The starting design is a 124-residue nanobody, modelled with all three CDR loops against an adenylate kinase from Bacteroidota. The structures and outcomes described here are model predictions, and experiments might show different effects on binding.

The target sequence is: MKTFNNIIFIGGIHGVGKSSVCYNICSKLNIHHLSASELIKWDELNEDPKNKKVVDIPDTQKRLIIGLQQAVKDNKHYLLDGHYCLLNNGSEVTHVPLETFKQINPKLLILILGDISEIKDKLEVRDHKRYDVGLLKSLQNEELTYAKHLSKSLGIDLLIGNKDEYSVIMNSLPKFLGEND

The starting nanobody is: QVQLQESGGGLVQAGGSLKLSCTASGLTIRNYNMGWFRQIARKKREFVASIISLADYTNYLDSVKGRFIISRDDAKNTLYLQMNSLKPEDTAVYYCAATSVYLLSNPSEVFDYWGQGTQVTVSS

Structure prediction before any mutation:
Amino acid sequence: MKTFNNIIFIGGIHGVGKSSVCYNICSKLNIHHLSASELIKWDELNEDPKNKKVVDIPDTQKRLIIGLQQAVKDNKHYLLDGHYCLLNNGSEVTHVPLETFKQINPKLLILILGDISEIKDKLEVRDHKRYDVGLLKSLQNEELTYAKHLSKSLGIDLLIGNKDEYSVIMNSLPKFLGEND
Amino acid sequence: QVQLQESGGGLVQAGGSLKLSCTASGLTIRNYNMGWFRQIARKKREFVASIISLADYTNYLDSVKGRFIISRDDAKNTLYLQMNSLKPEDTAVYYCAATSVYLLSNPSEVFDYWGQGTQVTVSS
């Protein structure tokens, strides 16, 4: 069942520079930013910090879809900012399920890649903790592998860029922002 | 203005090795999907190998996998193709190419920038 028809998904690991890419896209094109993490937290307005450690992926997916149903309007286009892969409590790379992406029904997949050394430095400053280079590298490589799998499974294009070179993404997006049909 | 300049082609005996180079100007290869293609006279250009540097992701034509190695040197802005265990079937003009787009359906149709090509001839 097709739930939405006006969503473009953009992924990339934390620290990759995705926020600046999203800002520039939304400032120049008629597309509205949505954050998957903010949509999931929308139902957690009780401010319980322990609930931020969500290990129940099916519940997280339900919260995301409910949030999208409330936020998405038929006459607009949305850039949904999220991740293709997550880390579980055991530091294992876990895929966001294909069923979640089927329900989002994106018209296009975008992946922002970054230099692992820059990402590590940025995250260590932001979070005041050490990050493992090998784990960050594994997470980014799995994001690429899984995004390619999703592109094939959903029958939609995947565009790849980085914070310093995403002009092809900018030039390609207008054709996806045409009439909804 | 983007330019891709190939070098390192030549004549080699079967079983031998060559290393091709592609020096780029007007773009930074680290930010691009870089590739090697080859063309035998009167045939379609064939994908050989590609690299997405930021993800350490490489892809190879099945017939060259294990024999050819794509690599890069970011400081020299140069792409390489190490070709080992060469066969007469590898005889072709080899082209360097670049794009910032990855599409699954036909890699060769999405490459925006191309070099002039370098001849590789493998004698039996």
């Amino acid at each position: 069942m097709k739930t939405f028809n006006n969503i473009i998904f953009i992924g990339g690991i934390h620290g990759v520079g995705k926020s600046s890419v999203c800002y520039n896209i939304c400032s120049k094109l008629n597309i509205h930013h949505l954050s998957a993490s903010e949509l999931i937290k929308w139902d957690e307005l009780n401010e319980d910090p322990k609930n931020k450690k969500v290990v129940d992926i099916p519940d997280t997916q339900k919260r995301l879809i409910i949030g999208l149903q409330q936020a998405v309007k038929d006459n607009k286009h949305y850039l949904l900012d999220g991740h293709y892969c997550l880390l579980n409590n055991g530091s294992e790379v876990t895929h966001v399920p294909l069923e979640t992406f089927k329900q989002i029904n994106p018209k296009l997949l975008i992946l922002i890649l970054g230099d692992i050394s820059e990402i590590k430095d940025k995250l260590e400053v932001r979070d005041h903790k050490r990050y493992d280079v090998g784990l960050l590298k594994s997470l980014q490589n799995e994001e690429l592998t899984y995004a390619k799998h999703l592109s094939k499974s959903l029958g939609i294009d995947l565009l790849i860029g980085n914070k310093d070179e995403y002009s092809v993404i900018m030039n390609s997006l207008p054709k996806f922002l045409g009439e909804n049909d | 203005q983007v330019q891709l300049q190939e070098s390192g082609g030549g004549l080699v005996q079967a079983g031998g090795s060559l290393k091709l180079s592609c020096t780029a100007s007007g773009l930074t290869i680290r930010n691009y999907n870089m590739g090697w293609f080859r063309q035998i006279a009167r045939k379609k250009r064939e994908f050989v190998a590609s690299i997405i540097s930021l993800a350490d992701y490489t892809n190879y034509l099945d017939s060259v996998k294990g024999r050819f190695i794509i690599s890069r040197d970011d400081a020299k802005n140069t792409l390489y193709l190490q070709m080992n265990s060469l066969k007469p079937e590898d005889t072709a003009v080899y082209y360097c190419a670049a794009t910032s787009v990855y599409l699954l359906s036909n890699p060769s149709e999405v490459f925006d920038y191309w070099g002039q090509g370098t001849q590789v001839t493998v004698s039996s």

Numbering runs sequentially along each chain and follows no antibody scheme. In CDR1, Arg30 forms a salt bridge with target Asp115, while Asn31 and Tyr32 rest against target Glu165. CDR2 reaches from target Leu113 and Gly114 across to the helix carrying Lys137, Gln140, Leu144 and Lys148. CDR3 meets the target at Lys148, Ser151, Lys152 and Asp157. Substitutions are always in the nanobody, and each variant is compared with the reference, the best design so far, which is initially the starting one.

The first variant has arginine in place of Tyr32, whose ring lies against target Glu165. It scores below the reference, and the model finds no reliable placement for the nanobody. Arginine beside glutamate looks attractive, but a flexible charged chain may be a poor substitute for the ring's flat surface.

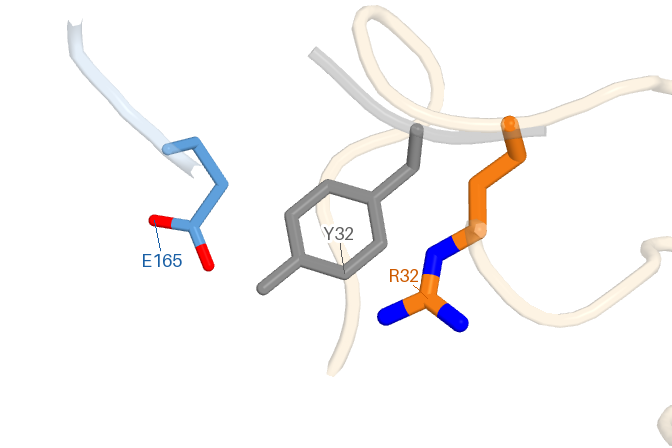
Arginine in place of Tyr32 near target Glu165, with the old side chain gray, the new one orange and target residues blue. Only one of the repeated predictions is pictured each time, with dashes for its possible hydrogen bonds; a bond that most other predictions lack is treated as absent in the text.

Next come glutamate in place of Leu54 and phenylalanine in place of Tyr102. The leucine contacts target Leu113, Gly114 and Asn162 and makes a backbone hydrogen bond to Gln140; the tyrosine leans on target Lys148 and hydrogen bonds to it. The pair is predicted to be deleterious, leaving the binding mode uncertain. A carboxylate on a largely nonpolar patch could be costly, as could the missing hydroxyl, and this variant cannot separate the two.

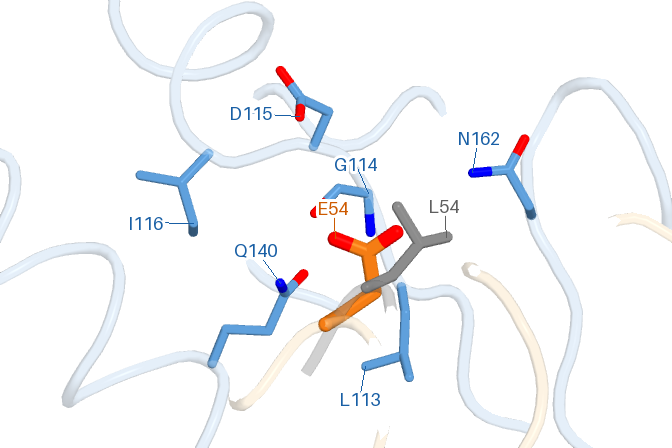
Glutamate in place of Leu54, with target Leu113, Gly114, Asp115, Gln140 and Asn162.

With arginine in place of Ala55, a long cation replaces a methyl group that touches target Leu144. This variant is inferior by the score and has no well-defined docking. Crowding is a plausible cause, perhaps with repulsion from nearby target Lys137.

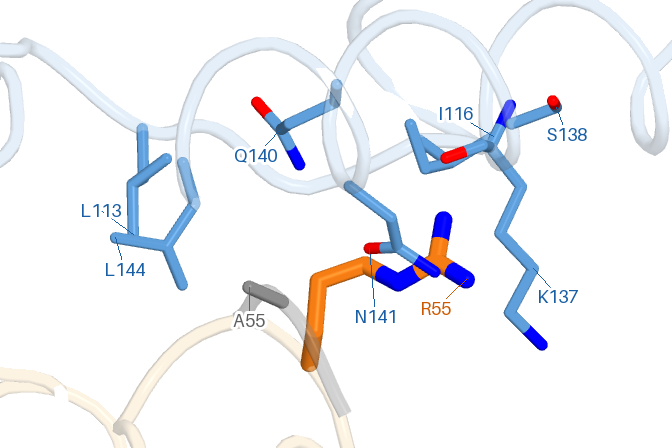
Arginine in place of Ala55, laid onto the earlier design's pose, near target Leu113, Lys137, Gln140, Asn141 and Leu144.

Threonine in place of Arg30 changes the partner of target Asp115. The substitution is predicted to be harmful, and the modelled complex becomes unreliable. A short, neutral side chain cannot make the salt bridge, which probably helps anchor CDR1.

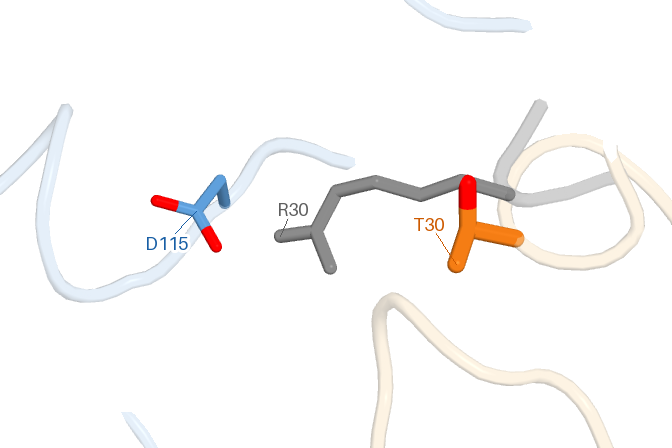
Threonine in place of Arg30, beside target Asp115.

Glutamine in place of Tyr32 offers target Glu165 an amide where it had an aromatic ring. The variant scores below the reference, with no dependable pose. Both arginine and glutamine can donate hydrogen bonds, so the tyrosine's shape and rigidity seem to matter too.

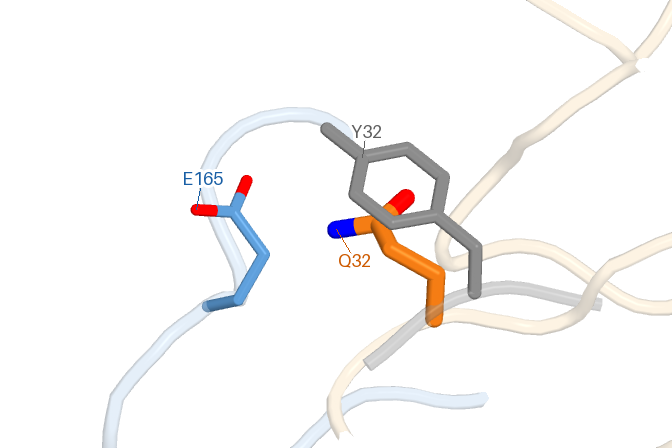
Glutamine in place of Tyr32, beside target Glu165.

Asparagine in place of Arg30 revisits the ion pair with target Asp115. It is inferior by the score, and the nanobody's position is again uncertain. Like threonine, asparagine is polar but lacks the charge and reach that this contact appears to need.

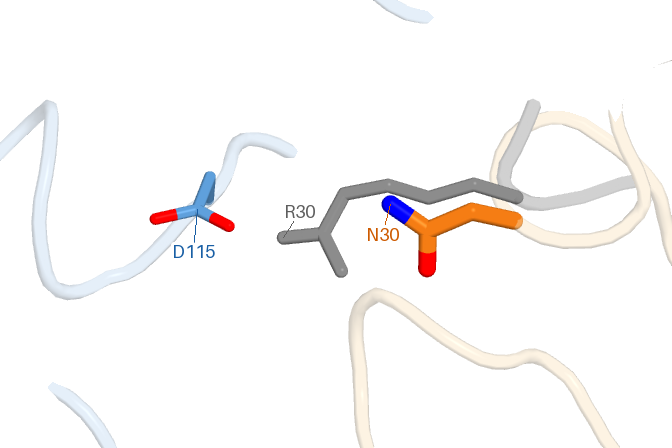
Asparagine in place of Arg30, beside target Asp115.

In CDR3, one variant combines valine in place of Tyr102 with serine in place of Leu103. The tyrosine engages target Lys148, and the leucine rests on target Asp157. This variant scores far above the reference and takes over that role, so both substitutions are carried forward. Val102 nestles among target Leu144, Lys148, Leu158 and Ile160, Ser103 hydrogen bonds to target Ser151, and both make main-chain hydrogen bonds with the backbone of target Leu158. The smaller side chains apparently let CDR3 lie along the target's strand, though their separate shares are unresolved here.

The rest of the interface shifts as well. Nanobody Thr28 and Asn31 gain hydrogen bonds to target Glu165, and Ile52 reaches target Ile160. Meanwhile, nanobody Leu54 leaves target Asn162, and Asp56 loses its salt bridge to target Lys137.

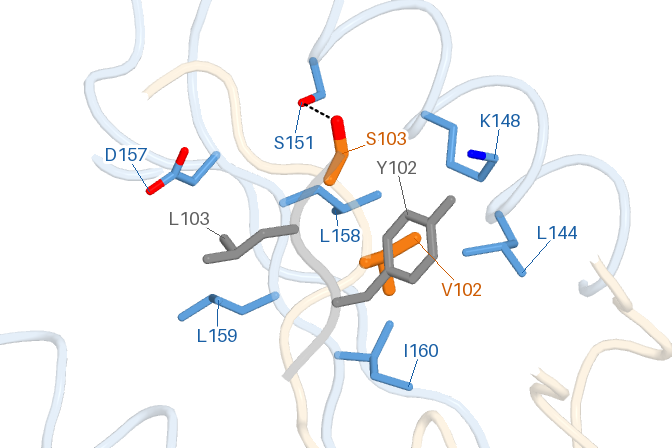
Valine in place of Tyr102 and serine in place of Leu103, with target Leu144, Lys148, Ser151, Asp157, Leu158 and Ile160.

Aspartate in place of Tyr57 alters a CDR2 residue that lies against target Leu144 and Lys148 and hydrogen bonds to the lysine. The substitution is predicted to be beneficial and joins the reference. Asp57 still touches Leu144 and now forms a salt bridge with Lys148. Its neighbour Asp56 regains the bridge to target Lys137 and hydrogen bonds to target Asn141, while Ala55 loses a backbone bond to that asparagine. Charge complementarity with this lysine-bearing helix is the likely explanation.

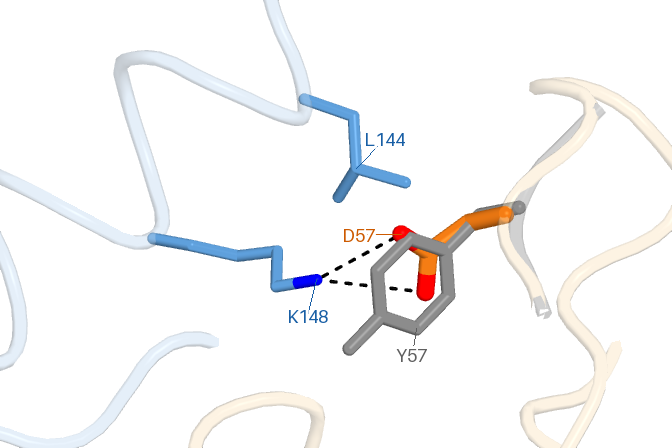
Aspartate in place of Tyr57, with target Leu144 and Lys148.

The next variant has aspartate in place of Leu104, which touched target Ser151 and Lys152 at the start but has no consistent partner in the reference. It is superior by the score and becomes the new reference. Asp104 only grazes target Lys148 and Lys152, so direct contacts explain little. Longer-range attraction to the lysines, or removal of an exposed hydrophobic group, may contribute.

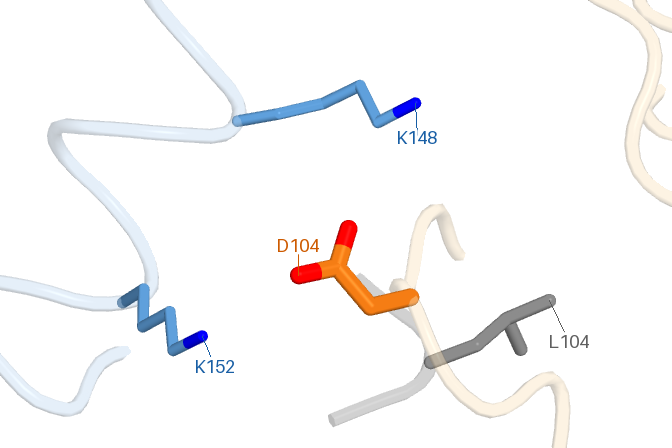
Aspartate in place of Leu104, with target Lys148 and Lys152.

Methionine in place of Arg30 is then paired with alanine in place of Ser100. The arginine still bridges to target Asp115. The serine contacts target Ile160 and Val168 and bonds to the Ile160 backbone through both its main chain and its hydroxyl. Together the substitutions are predicted to be harmful. Met30 finds no lasting partner, while Ala100 keeps the main-chain bond and the Val168 contact but loses the hydroxyl bond and the packing against Ile160. Either set of losses could account for the result.

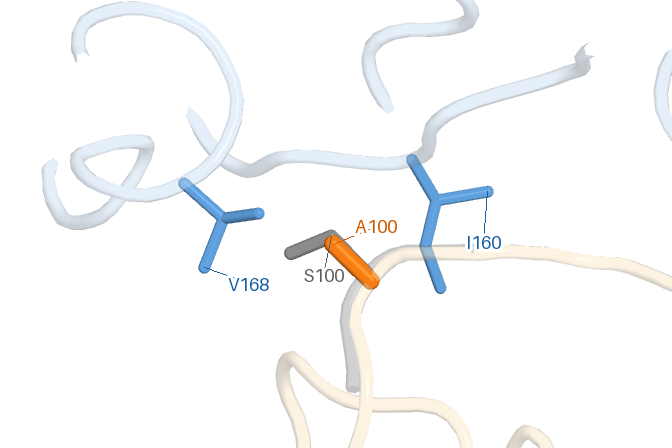
Alanine in place of Ser100, with target Ile160 and Val168.

Leucine in place of Asn31 changes a residue that sits against target Asn162 and Glu165 and hydrogen bonds to the glutamate. The variant scores below the reference. Leucine touches the same two residues, but its side chain cannot hydrogen bond. Nanobody Thr28 also loses both its bonds to Glu165, and Ser100 its hydroxyl bond to target Ile160, suggesting that the amide supports a wider polar network.

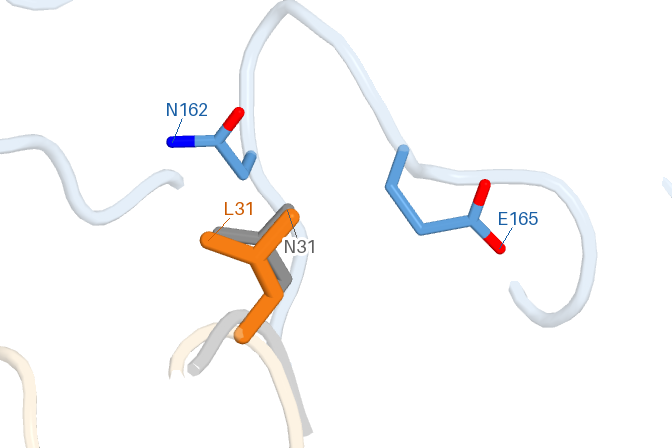
Leucine in place of Asn31, with target Asn162 and Glu165.

Phenylalanine in place of Ile52 puts a ring where the isoleucine meets target Leu144 and Ile160. This is predicted to be strongly deleterious, and no convincing complex emerges. Both side chains are hydrophobic, so the difficulty is probably steric, with the ring too bulky for the space.

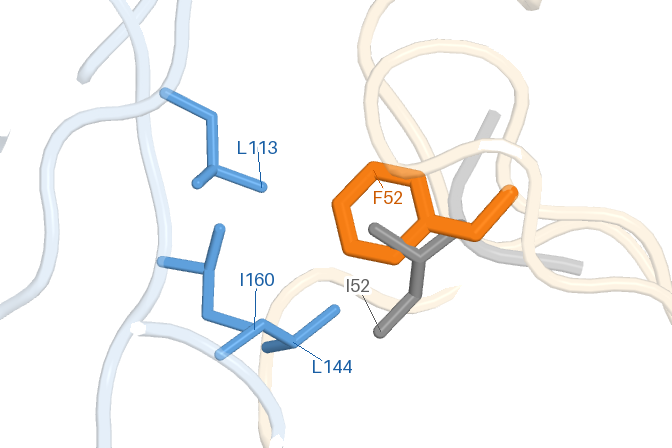
Phenylalanine in place of Ile52, with target Leu113, Leu144 and Ile160.

Tyrosine in place of Val102 restores the original residue where valine contacts target Leu144, Lys148, Leu158 and Ile160. The variant is far inferior by the score. Tyrosine keeps its contacts with Lys148 and Leu158, including the main-chain bond, but loses Leu144 and Ile160. Nanobody Thr28 and Asn31 give up their hydrogen bonds to target Glu165, while Asn31 and Leu54 make new contacts with target Asn162. This single reversion shows that valine matters in its own right, probably because it fits a hydrophobic recess that tyrosine cannot enter.

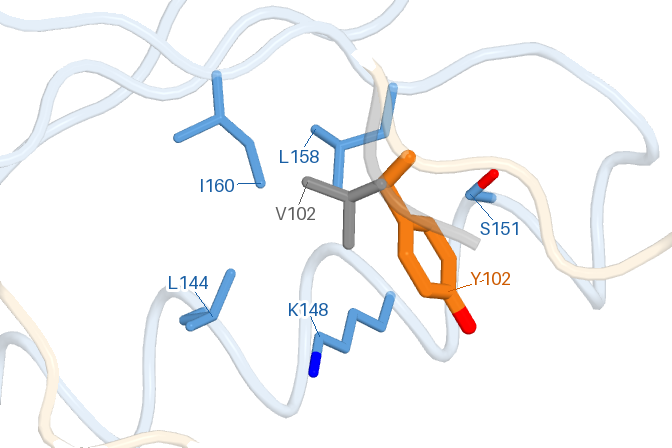
Tyrosine in place of Val102, with target Leu144, Lys148, Ser151, Leu158 and Ile160.

Another variant has valine in place of Thr28 and isoleucine in place of Leu54. The threonine bonds to target Glu165 through backbone and side chain; the leucine covers target Leu113 and Gly114 and makes a backbone bond to Gln140. The pair scores far below the reference. Val28 retains only its backbone bond, and Ile54 keeps the packing but loses the bond to Gln140. Three more nanobody–target contacts disappear: the Tyr32–Glu165 hydrogen bond, the Ala55–Leu113 packing and the Asp56–Lys137 salt bridge. These conservative changes seem to unsettle both loops, though neither can be singled out.

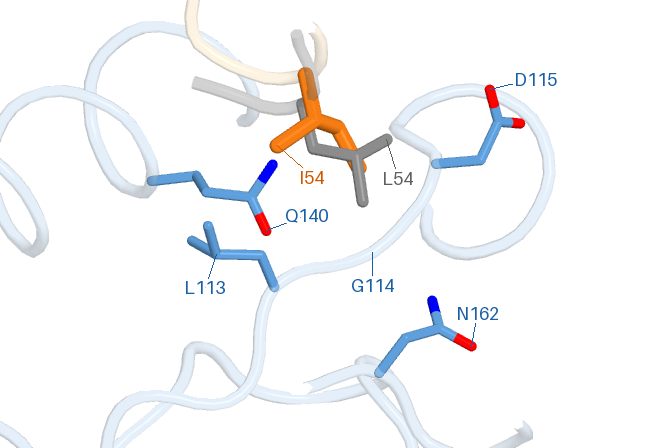
Isoleucine in place of Leu54, with target Leu113, Gly114, Asp115, Gln140 and Asn162.

Asparagine in place of Leu54 presents a polar group of similar size to target Leu113 and Gly114, at the position whose backbone bonds to Gln140. It is predicted to be very harmful, and the model cannot settle on a binding mode. With the glutamate and isoleucine variants, each complicated by a second substitution, this suggests that the site prefers leucine's nonpolar character and perhaps its particular shape.

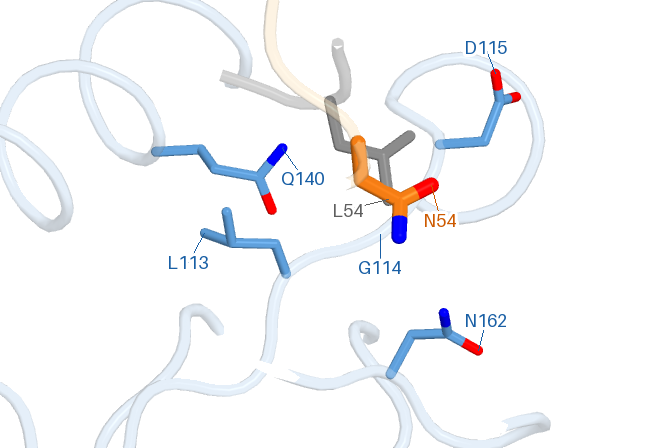
Asparagine in place of Leu54, with target Leu113, Gly114, Asp115, Gln140 and Asn162.

Tyrosine in place of Leu27 enlarges a CDR1 residue that only brushes target Glu165. The variant is inferior by the score. Tyr27 is equally peripheral, yet in CDR3, Ser100 stops packing against target Ile160 and Val102 leaves target Leu144. The effect looks indirect, and the local contacts do not explain it.

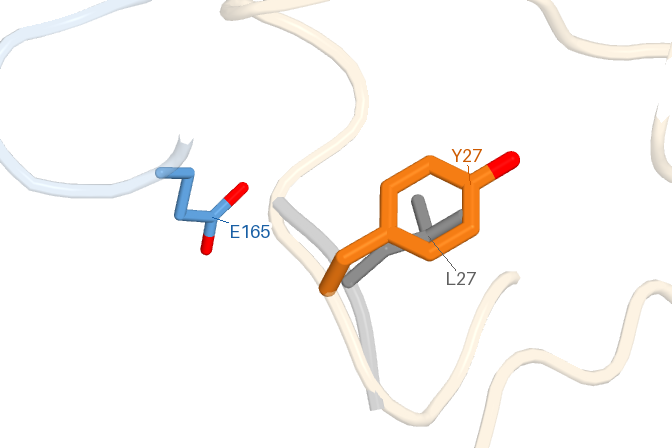
Tyrosine in place of Leu27, near target Glu165.

The best design overall is therefore the reference carrying Asp57, Val102, Ser103 and Asp104. It scores far above the starting design, and its interface is predicted with confidence.

Its sequence is: QVQLQESGGGLVQAGGSLKLSCTASGLTIRNYNMGWFRQIARKKREFVASIISLADDTNYLDSVKGRFIISRDDAKNTLYLQMNSLKPEDTAVYYCAATSVVSDSNPSEVFDYWGQGTQVTVSS

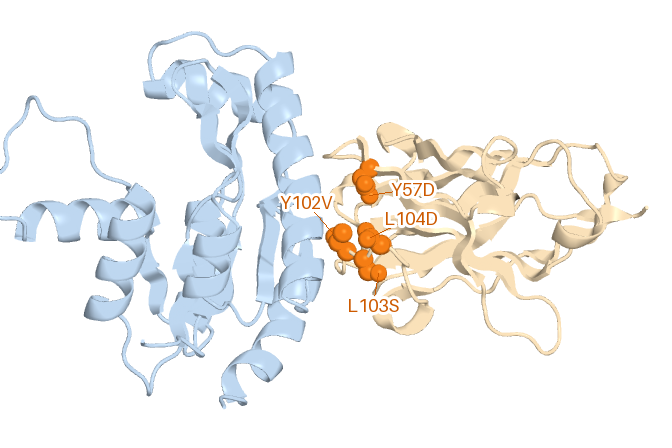
The whole final complex, with the target pale blue, the nanobody pale orange and the side chains that differ from the start as orange spheres.

For this target, the predictions favor a compact hydrophobic centre with matched polar groups around it. CDR3 should run along the target strand from Leu158 to Ile160, pairing with its backbone through Ser100 and Val102. Position 102 wants a small nonpolar side chain, which shares target Leu144 and Ile160 with nanobody Ile52. Beside them, Leu54 and a small residue at 55 cover target Leu113. Serine at 103 accompanies the favored design, but its own contribution is untested.

At the edges, the predictions favor acidic nanobody residues at 56 and 57 facing target Lys137 and Lys148, another at 104 near the helix's lysines, and arginine at 30 facing target Asp115. Target Glu165 is best served by hydrogen bond donors, here Thr28, Asn31 and the aromatic Tyr32. The changes to avoid are aromatic bulk at nanobody positions 27, 52 and 102, a long cation at 55, a polar side chain at 54, and loss of the charge, amide or ring at 30, 31 and 32.